Mutations in a minibinder against a GST N-terminal domain-containing protein

The target is a GST N-terminal domain-containing protein from the Bacteroidota/Chlorobiota group, and the sequence used may be one domain of it.

Target sequence: MITLYRRPDGEEADEIQAALDEMVVAYETETIEGEAARPDDVPTLPALRDDGDVITGAEALREHLDHLCELMAEWDRFQSDACYVDGEGTVC

Starting minibinder, 78 residues: SMLMRMMMKMELRKEAERSILRVENVLEKDGPDPVMESLLSKFKDLVAAIPAAEDVNEAFKIHRSLQLDSLKELKRNQ

Predicted starting complex, target first:
Amino acid sequence: MITLYRRPDGEEADEIQAALDEMVVAYETETIEGEAARPDDVPTLPALRDDGDVITGAEALREHLDHLCELMAEWDRFQSDACYVDGEGTVC
Amino acid sequence: SMLMRMMMKMELRKEAERSILRVENVLEKDGPDPVMESLLSKFKDLVAAIPAAEDVNEAFKIHRSLQLDSLKELKRNQ
């Protein structure tokens, strides 16, 4: 499960959300209005929680989004390669 | 439109069935993996839910997230 923690307004958060939308993955958005609403394990905003791991900071967030994009691309390559390998009714 | 939604459901079913075959092949080749077996069950549940799905775009997102989780599990074992 992916959760985006964000302020109501913010260009960086908008860019992250757009990247997630482009990946076509399910995610939740938590809009934080005020310091008291921010979870203790989320030190800055915007932040991603991915399977319990909290990623913060512009560089770490960019790297994590690139990693997710690469995982999805690798899966898509496996789907395409399956057409070459299986003569027993492999899906193409 | 209703026709477009039906065509999207057919495409999603094809894609999800491909994912099922891939996960089944991984389990056969690499042996039992409880996380991968749980993901297989979730792919099968998604396929079963497609005919009655009201939000086909959400179903595509769920499928894509299952694919991501599957690859994460494959990478964890490397």

The site centres on a helical surface of the target, where nonpolar L68, L71, M72, W75 and F78 lie among polar E74, D76 and Q79. It also takes in the target's V24 to A26 loop and its acidic pair, D50 and D51. The binder meets it with helices 1 and 3. All structures and binding outcomes here are computed predictions, not measurements. Each trial mutates the best design so far, the incumbent, and is compared with it.

Trial 1 changes K to M at position 72, and predicted affinity is severely compromised. In the incumbent, this helix 3 lysine forms salt bridges with target D50 and D51 and rests against target L71. The variant cannot be placed reliably on the target. Methionine is similarly long but uncharged, which suggests that the positive charge is what matters.

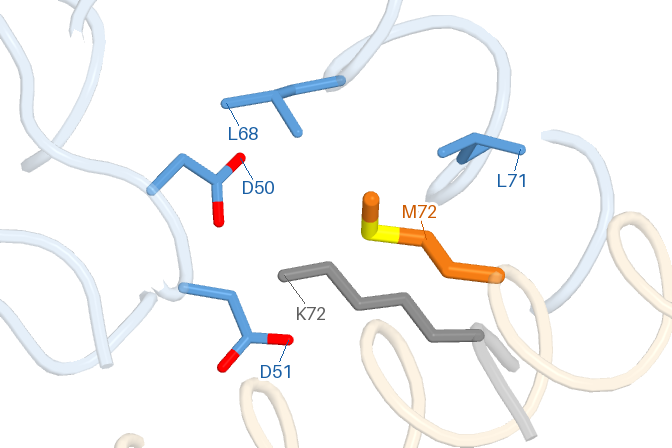
K to M at position 72 is shown with the old side chain in gray, the new one in orange, and target D50, D51, L68 and L71 in blue. Only one of the repeated predictions is pictured each time, with dashes for its possible hydrogen bonds; the text follows the consensus of the predictions, so the two can differ.

Trial 2 changes L to V at position 21. The predicted outcome for binding is essentially no change. Neither side chain makes a consistent target contact from this helix 1 position, so shortening it probably costs little. Leucine stays.

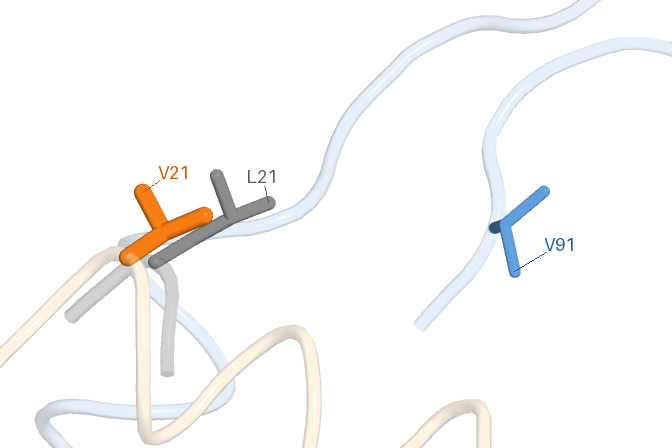
L to V at position 21 is shown with target V91.

In trial 3, R to K at position 64 is very harmful to predicted binding. The arginine, on helix 3, lies against target V24 and M72 and forms a salt bridge with target D76. The lysine variant yields no dependable model of the complex. Since the charge is preserved, arginine's longer reach or broad guanidinium group appears to be needed, and it is retained.

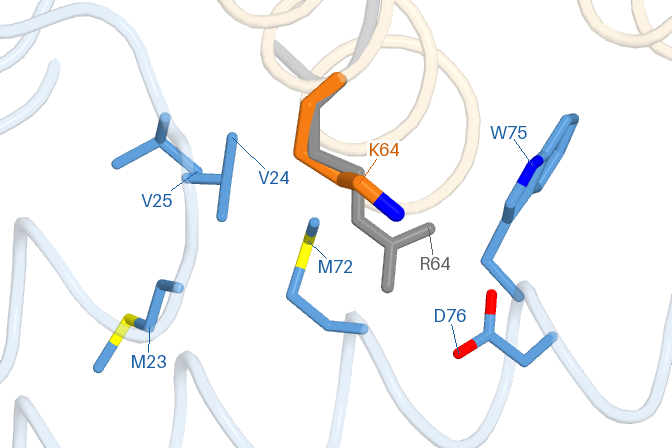
R to K at position 64 is shown with target V24, M72, W75 and D76.

With L to W at position 71, in trial 4, the binder's modelled grip is much tighter than before. The leucine, on helix 3, touches target L71, E74 and W75. Tryptophan keeps these neighbours, reaches target F78 and hydrogen bonds to target E74, while binder R22 gains contact with target A82. The large indole ring plausibly covers more of this nonpolar surface, and its NH supplies a donor that leucine lacks. This variant becomes the incumbent.

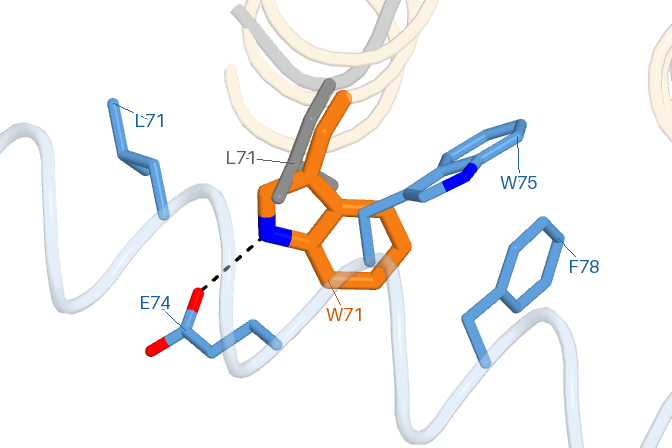
L to W at position 71 is shown with target L71, E74, W75 and F78.

Trial 5, R to T at position 22, strengthens the predicted interaction. The arginine, on helix 1, hydrogen bonds to the backbone of target F78 and touches target F78 and A82. Threonine sits against target W75 and F78 and hydrogen bonds to target Q79, so a compact polar residue may fit better here. Elsewhere, binder L21 meets target T90, binder K61 forms a salt bridge with target D21, and binder L68 leaves target M72. The mutation is carried forward.

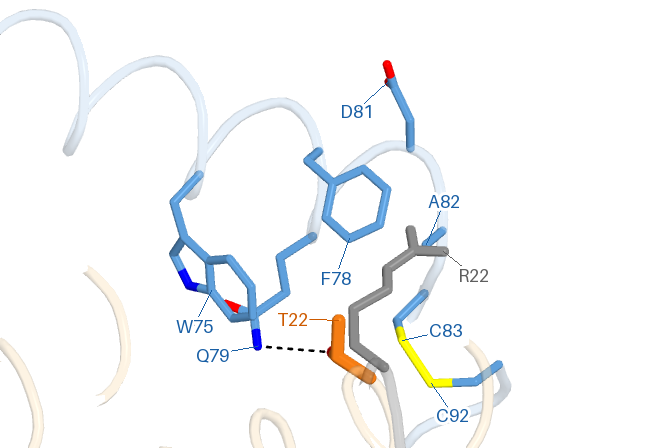
R to T at position 22 is shown with target W75, F78, Q79 and A82.

Introducing E to R at position 28 and L to R at position 74, in trial 6, raises predicted binding. On helix 1, E28 has no consistent target contact, whereas R28 hydrogen bonds to the backbone of target C92, as binder N25 now does too. On helix 3, position 74 touches target F78 before and after. The salt bridge between binder K61 and target D21 is lost. The bonds to the target's chain end may contribute, but neither mutation can be credited alone. Both enter the incumbent.

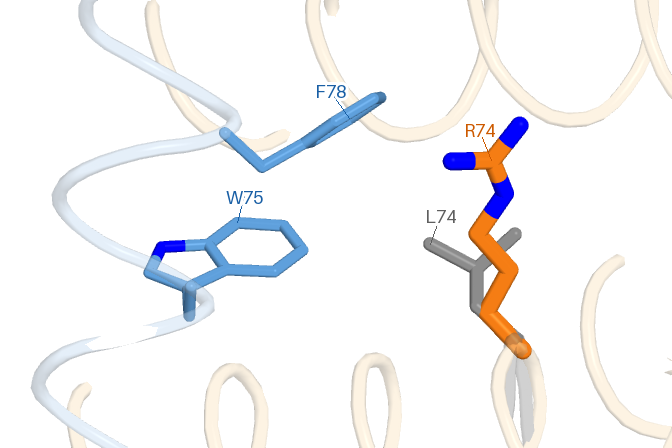
L to R at position 74 is shown with target W75 and F78.

In trial 7, predicted affinity for S to N at position 19 is sharply reduced. The serine, on helix 1, only grazes target W75 and Q79, while asparagine hydrogen bonds to both and presses against that tryptophan. However, binder R64 loses its salt bridge to target D76 as it gains contact with target V25, and binder N25 loses its bond to target C92. The larger residue may shift the binder away from more valuable interactions, and it is not kept.

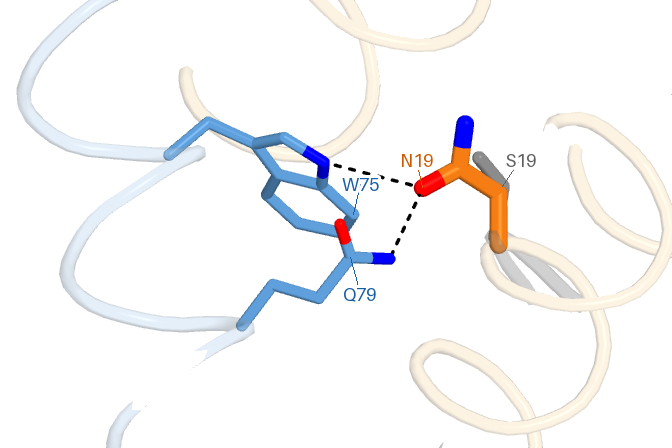
S to N at position 19 is shown with target W75 and Q79.

Trial 8 changes K to N at position 72. The outcome is a decline in predicted binding. Asparagine still touches target L71, but the salt bridges to target D50 and D51 disappear, and binder L68 trades target L68 for target M72. As with methionine, the likely cost is the missing charge, so lysine stays.

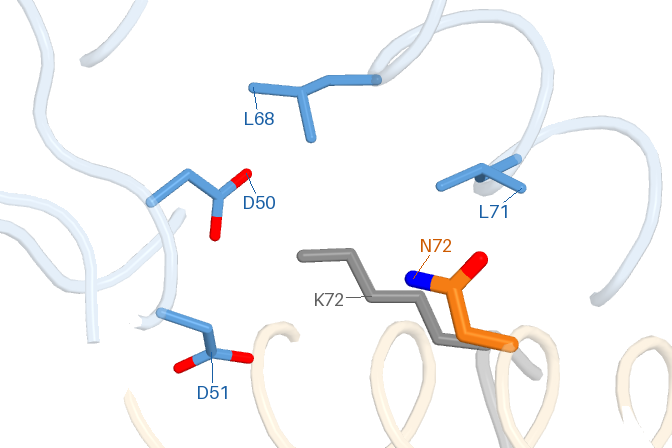
K to N at position 72 is shown with target D50, D51, L68 and L71.

In trial 9, R to E at position 18 is largely inconsequential for predicted binding. The arginine, on helix 1, leans on target Q79. Glutamate makes a backbone hydrogen bond with that residue and both touches and hydrogen bonds to target T90. The old and new contacts seem to be of similar value despite the reversed charge, and the incumbent stands.

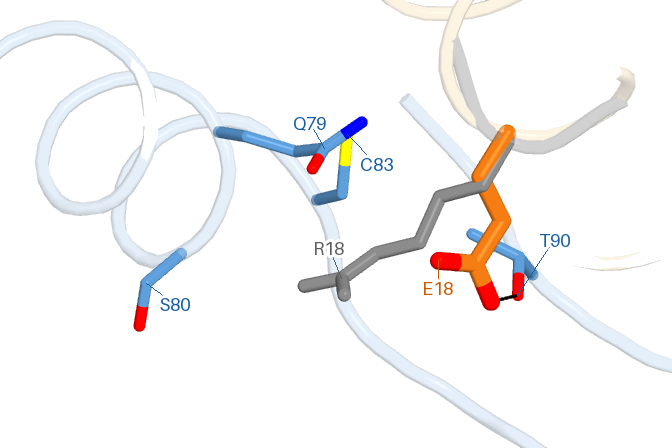
R to E at position 18 is shown with target Q79, S80, C83 and T90.

Trial 10 combines Q to R at position 67 with K to E at position 72, and the predicted grip is far looser. In the incumbent, Q67 on helix 3 lies against target W75, and K72 pairs with target D50 and D51. The variant's placement is too uncertain to assign contacts. Repulsion between glutamate and the acidic pair would fit trials 1 and 8, although R67 may share the blame. Neither mutation is kept.

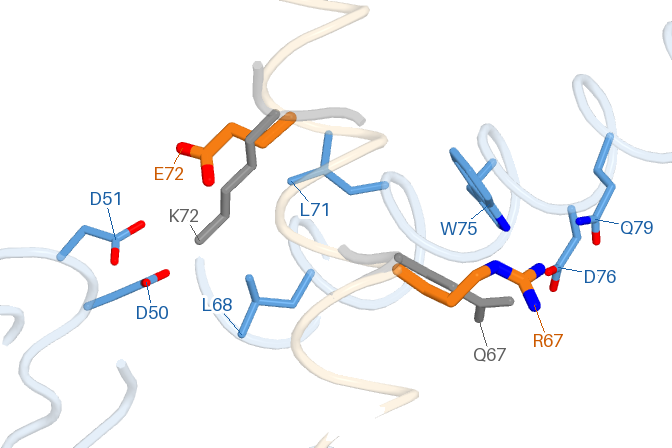
Q to R at position 67 and K to E at position 72 are laid onto the earlier design's pose, with target D50, D51, L71, W75 and D76.

Trial 11, F to W at position 60, weakens the predicted interaction. Either ring only brushes target V24 from helix 3, so local contacts do not explain the result. Binder N25 and R28 lose their hold on target C92, which may reflect an indirect shift of helix 1. Phenylalanine stays.

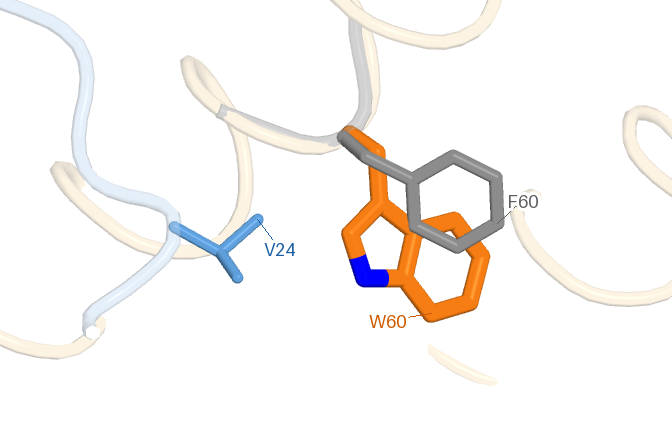
F to W at position 60 is shown with target V24.

Introducing Q to M at position 67 and W to L at position 71, in trial 12, greatly lowers predicted binding. Methionine touches target W75 as glutamine does, but leucine gives up that neighbour and the hydrogen bond to target E74. Binder L21 also parts from target T90 and C92, and binder T22 from target W75, while binder L68 regains target M72. Trial 4 points to the missing tryptophan as the likely cause, though the effect of M67 is not isolated. The incumbent stands.

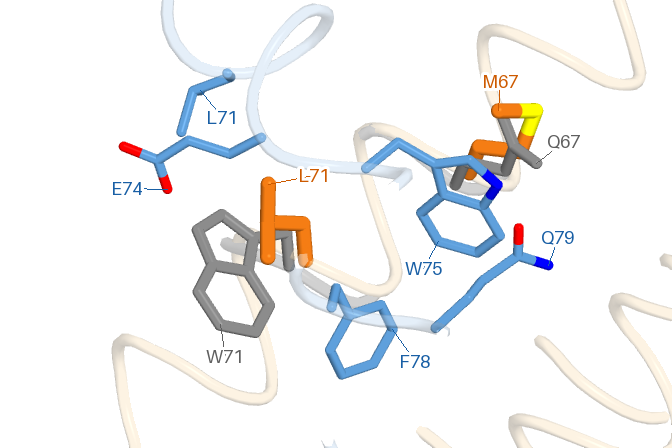
Q to M at position 67 and W to L at position 71 are shown with target L71, E74, W75, F78 and Q79.

In trial 13, predicted affinity for L to W at position 68 is heavily compromised. The leucine, on helix 3, sits against target L68 and L71. Tryptophan additionally reaches target I2, D50 and M72, while binder N25 loses its hydrogen bond to target C92. The wider contact may represent crowding beside the acidic pair rather than a better fit. Leucine is retained.

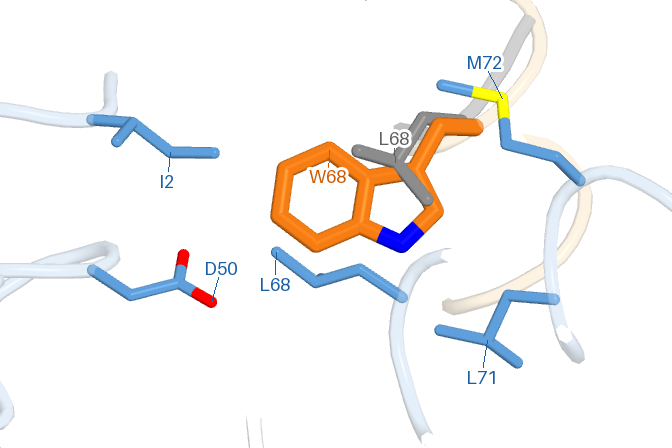
L to W at position 68 is shown with target I2, D50, L68, L71 and M72.

Trial 14 changes E to Q at position 58. Predicted binding stays about the same. Both residues only skim target A26 from helix 3, so the charge seems unimportant. Binder N25 loses contact with target C92 at no evident cost, which suggests that this loss alone does not explain the declines in other trials. The incumbent is unchanged.

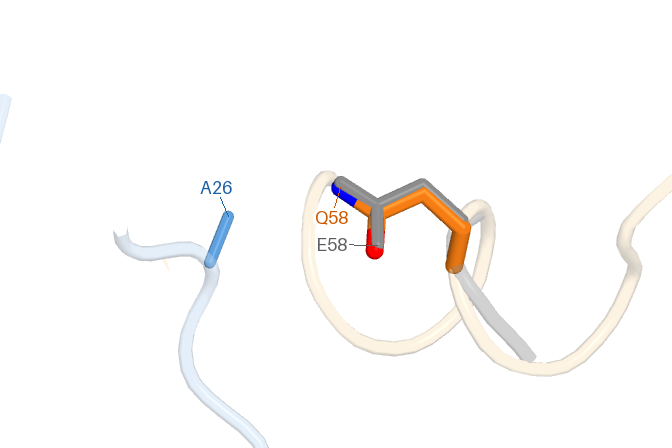
E to Q at position 58 is shown with target A26.

In trial 15, I to Y at position 62 is harmful to predicted binding. This helix 3 position has only marginal contact with target A26 either way, offering no local explanation. Binder R64 gains target V25, but binder N25 and R28 lose their hydrogen bonds to target C92, perhaps because the bulkier ring disturbs the binder's own packing. Isoleucine stays.

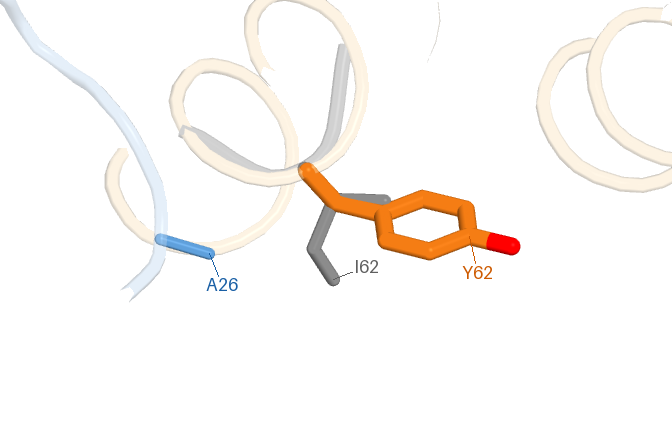
I to Y at position 62 is shown with target A26.

Trial 16 pairs D to E at position 69 with W to F at position 71, and the modelled grip is much looser. On helix 3, D69 sits near the like charge of target D51, whereas E69 just grazes target M1. Phenylalanine keeps target L71, E74 and W75 as neighbours but loses target F78 and the hydrogen bond to target E74. The bonds from binder N25 and R28 to target C92 also go. A need for the indole would fit, but the two mutations cannot be separated, and neither is kept.

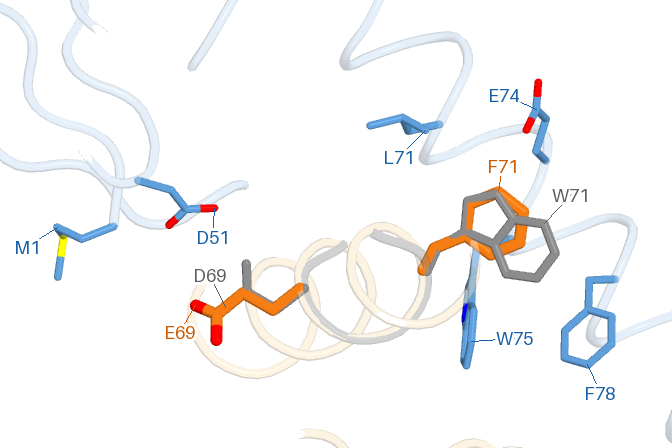
D to E at position 69 and W to F at position 71 are shown with target M1, D51, L71, E74, W75 and F78.

The best design overall comes from trial 6 and is predicted to bind far better than the start, with a confidently modelled interface. It carries R to T at position 22, E to R at position 28, L to W at position 71 and L to R at position 74.

Final sequence: SMLMRMMMKMELRKEAERSILTVENVLRKDGPDPVMESLLSKFKDLVAAIPAAEDVNEAFKIHRSLQLDSWKERKRNQ

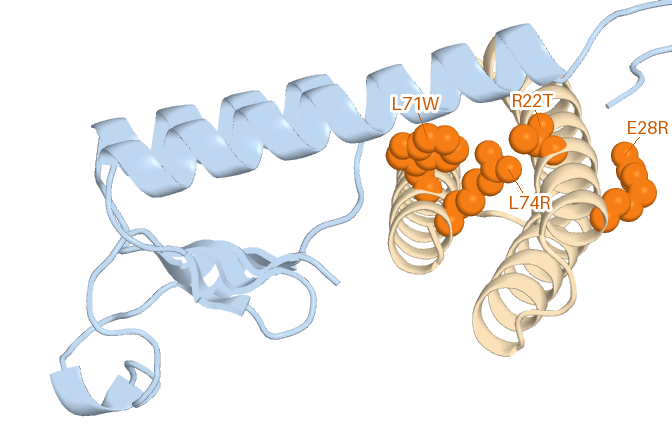
The whole final complex is shown with the target in pale blue, the binder in pale orange and the side chains that differ from the start as orange spheres.

Against this target, the predictions favor a binder anchored by helix 3. They call for tryptophan at position 71 to span target L71, W75 and F78 and bond to target E74, lysine at 72 facing target D50 and D51, arginine at 64 facing target D76, and leucine rather than tryptophan at 68. On helix 1 they favor compact residues beside target W75 and Q79, with threonine at 22 and serine at 19. Arginines at binder positions 28 and 74 are favored as a pair, while positions 18, 21 and 58 tolerate the substitutions tried. The predictions argue against removing the positive charge at 72, substituting lysine at 64, shrinking the side chain at 71, or adding bulk at 19, 60, 62 or 68, even where the larger residue touches more of the target.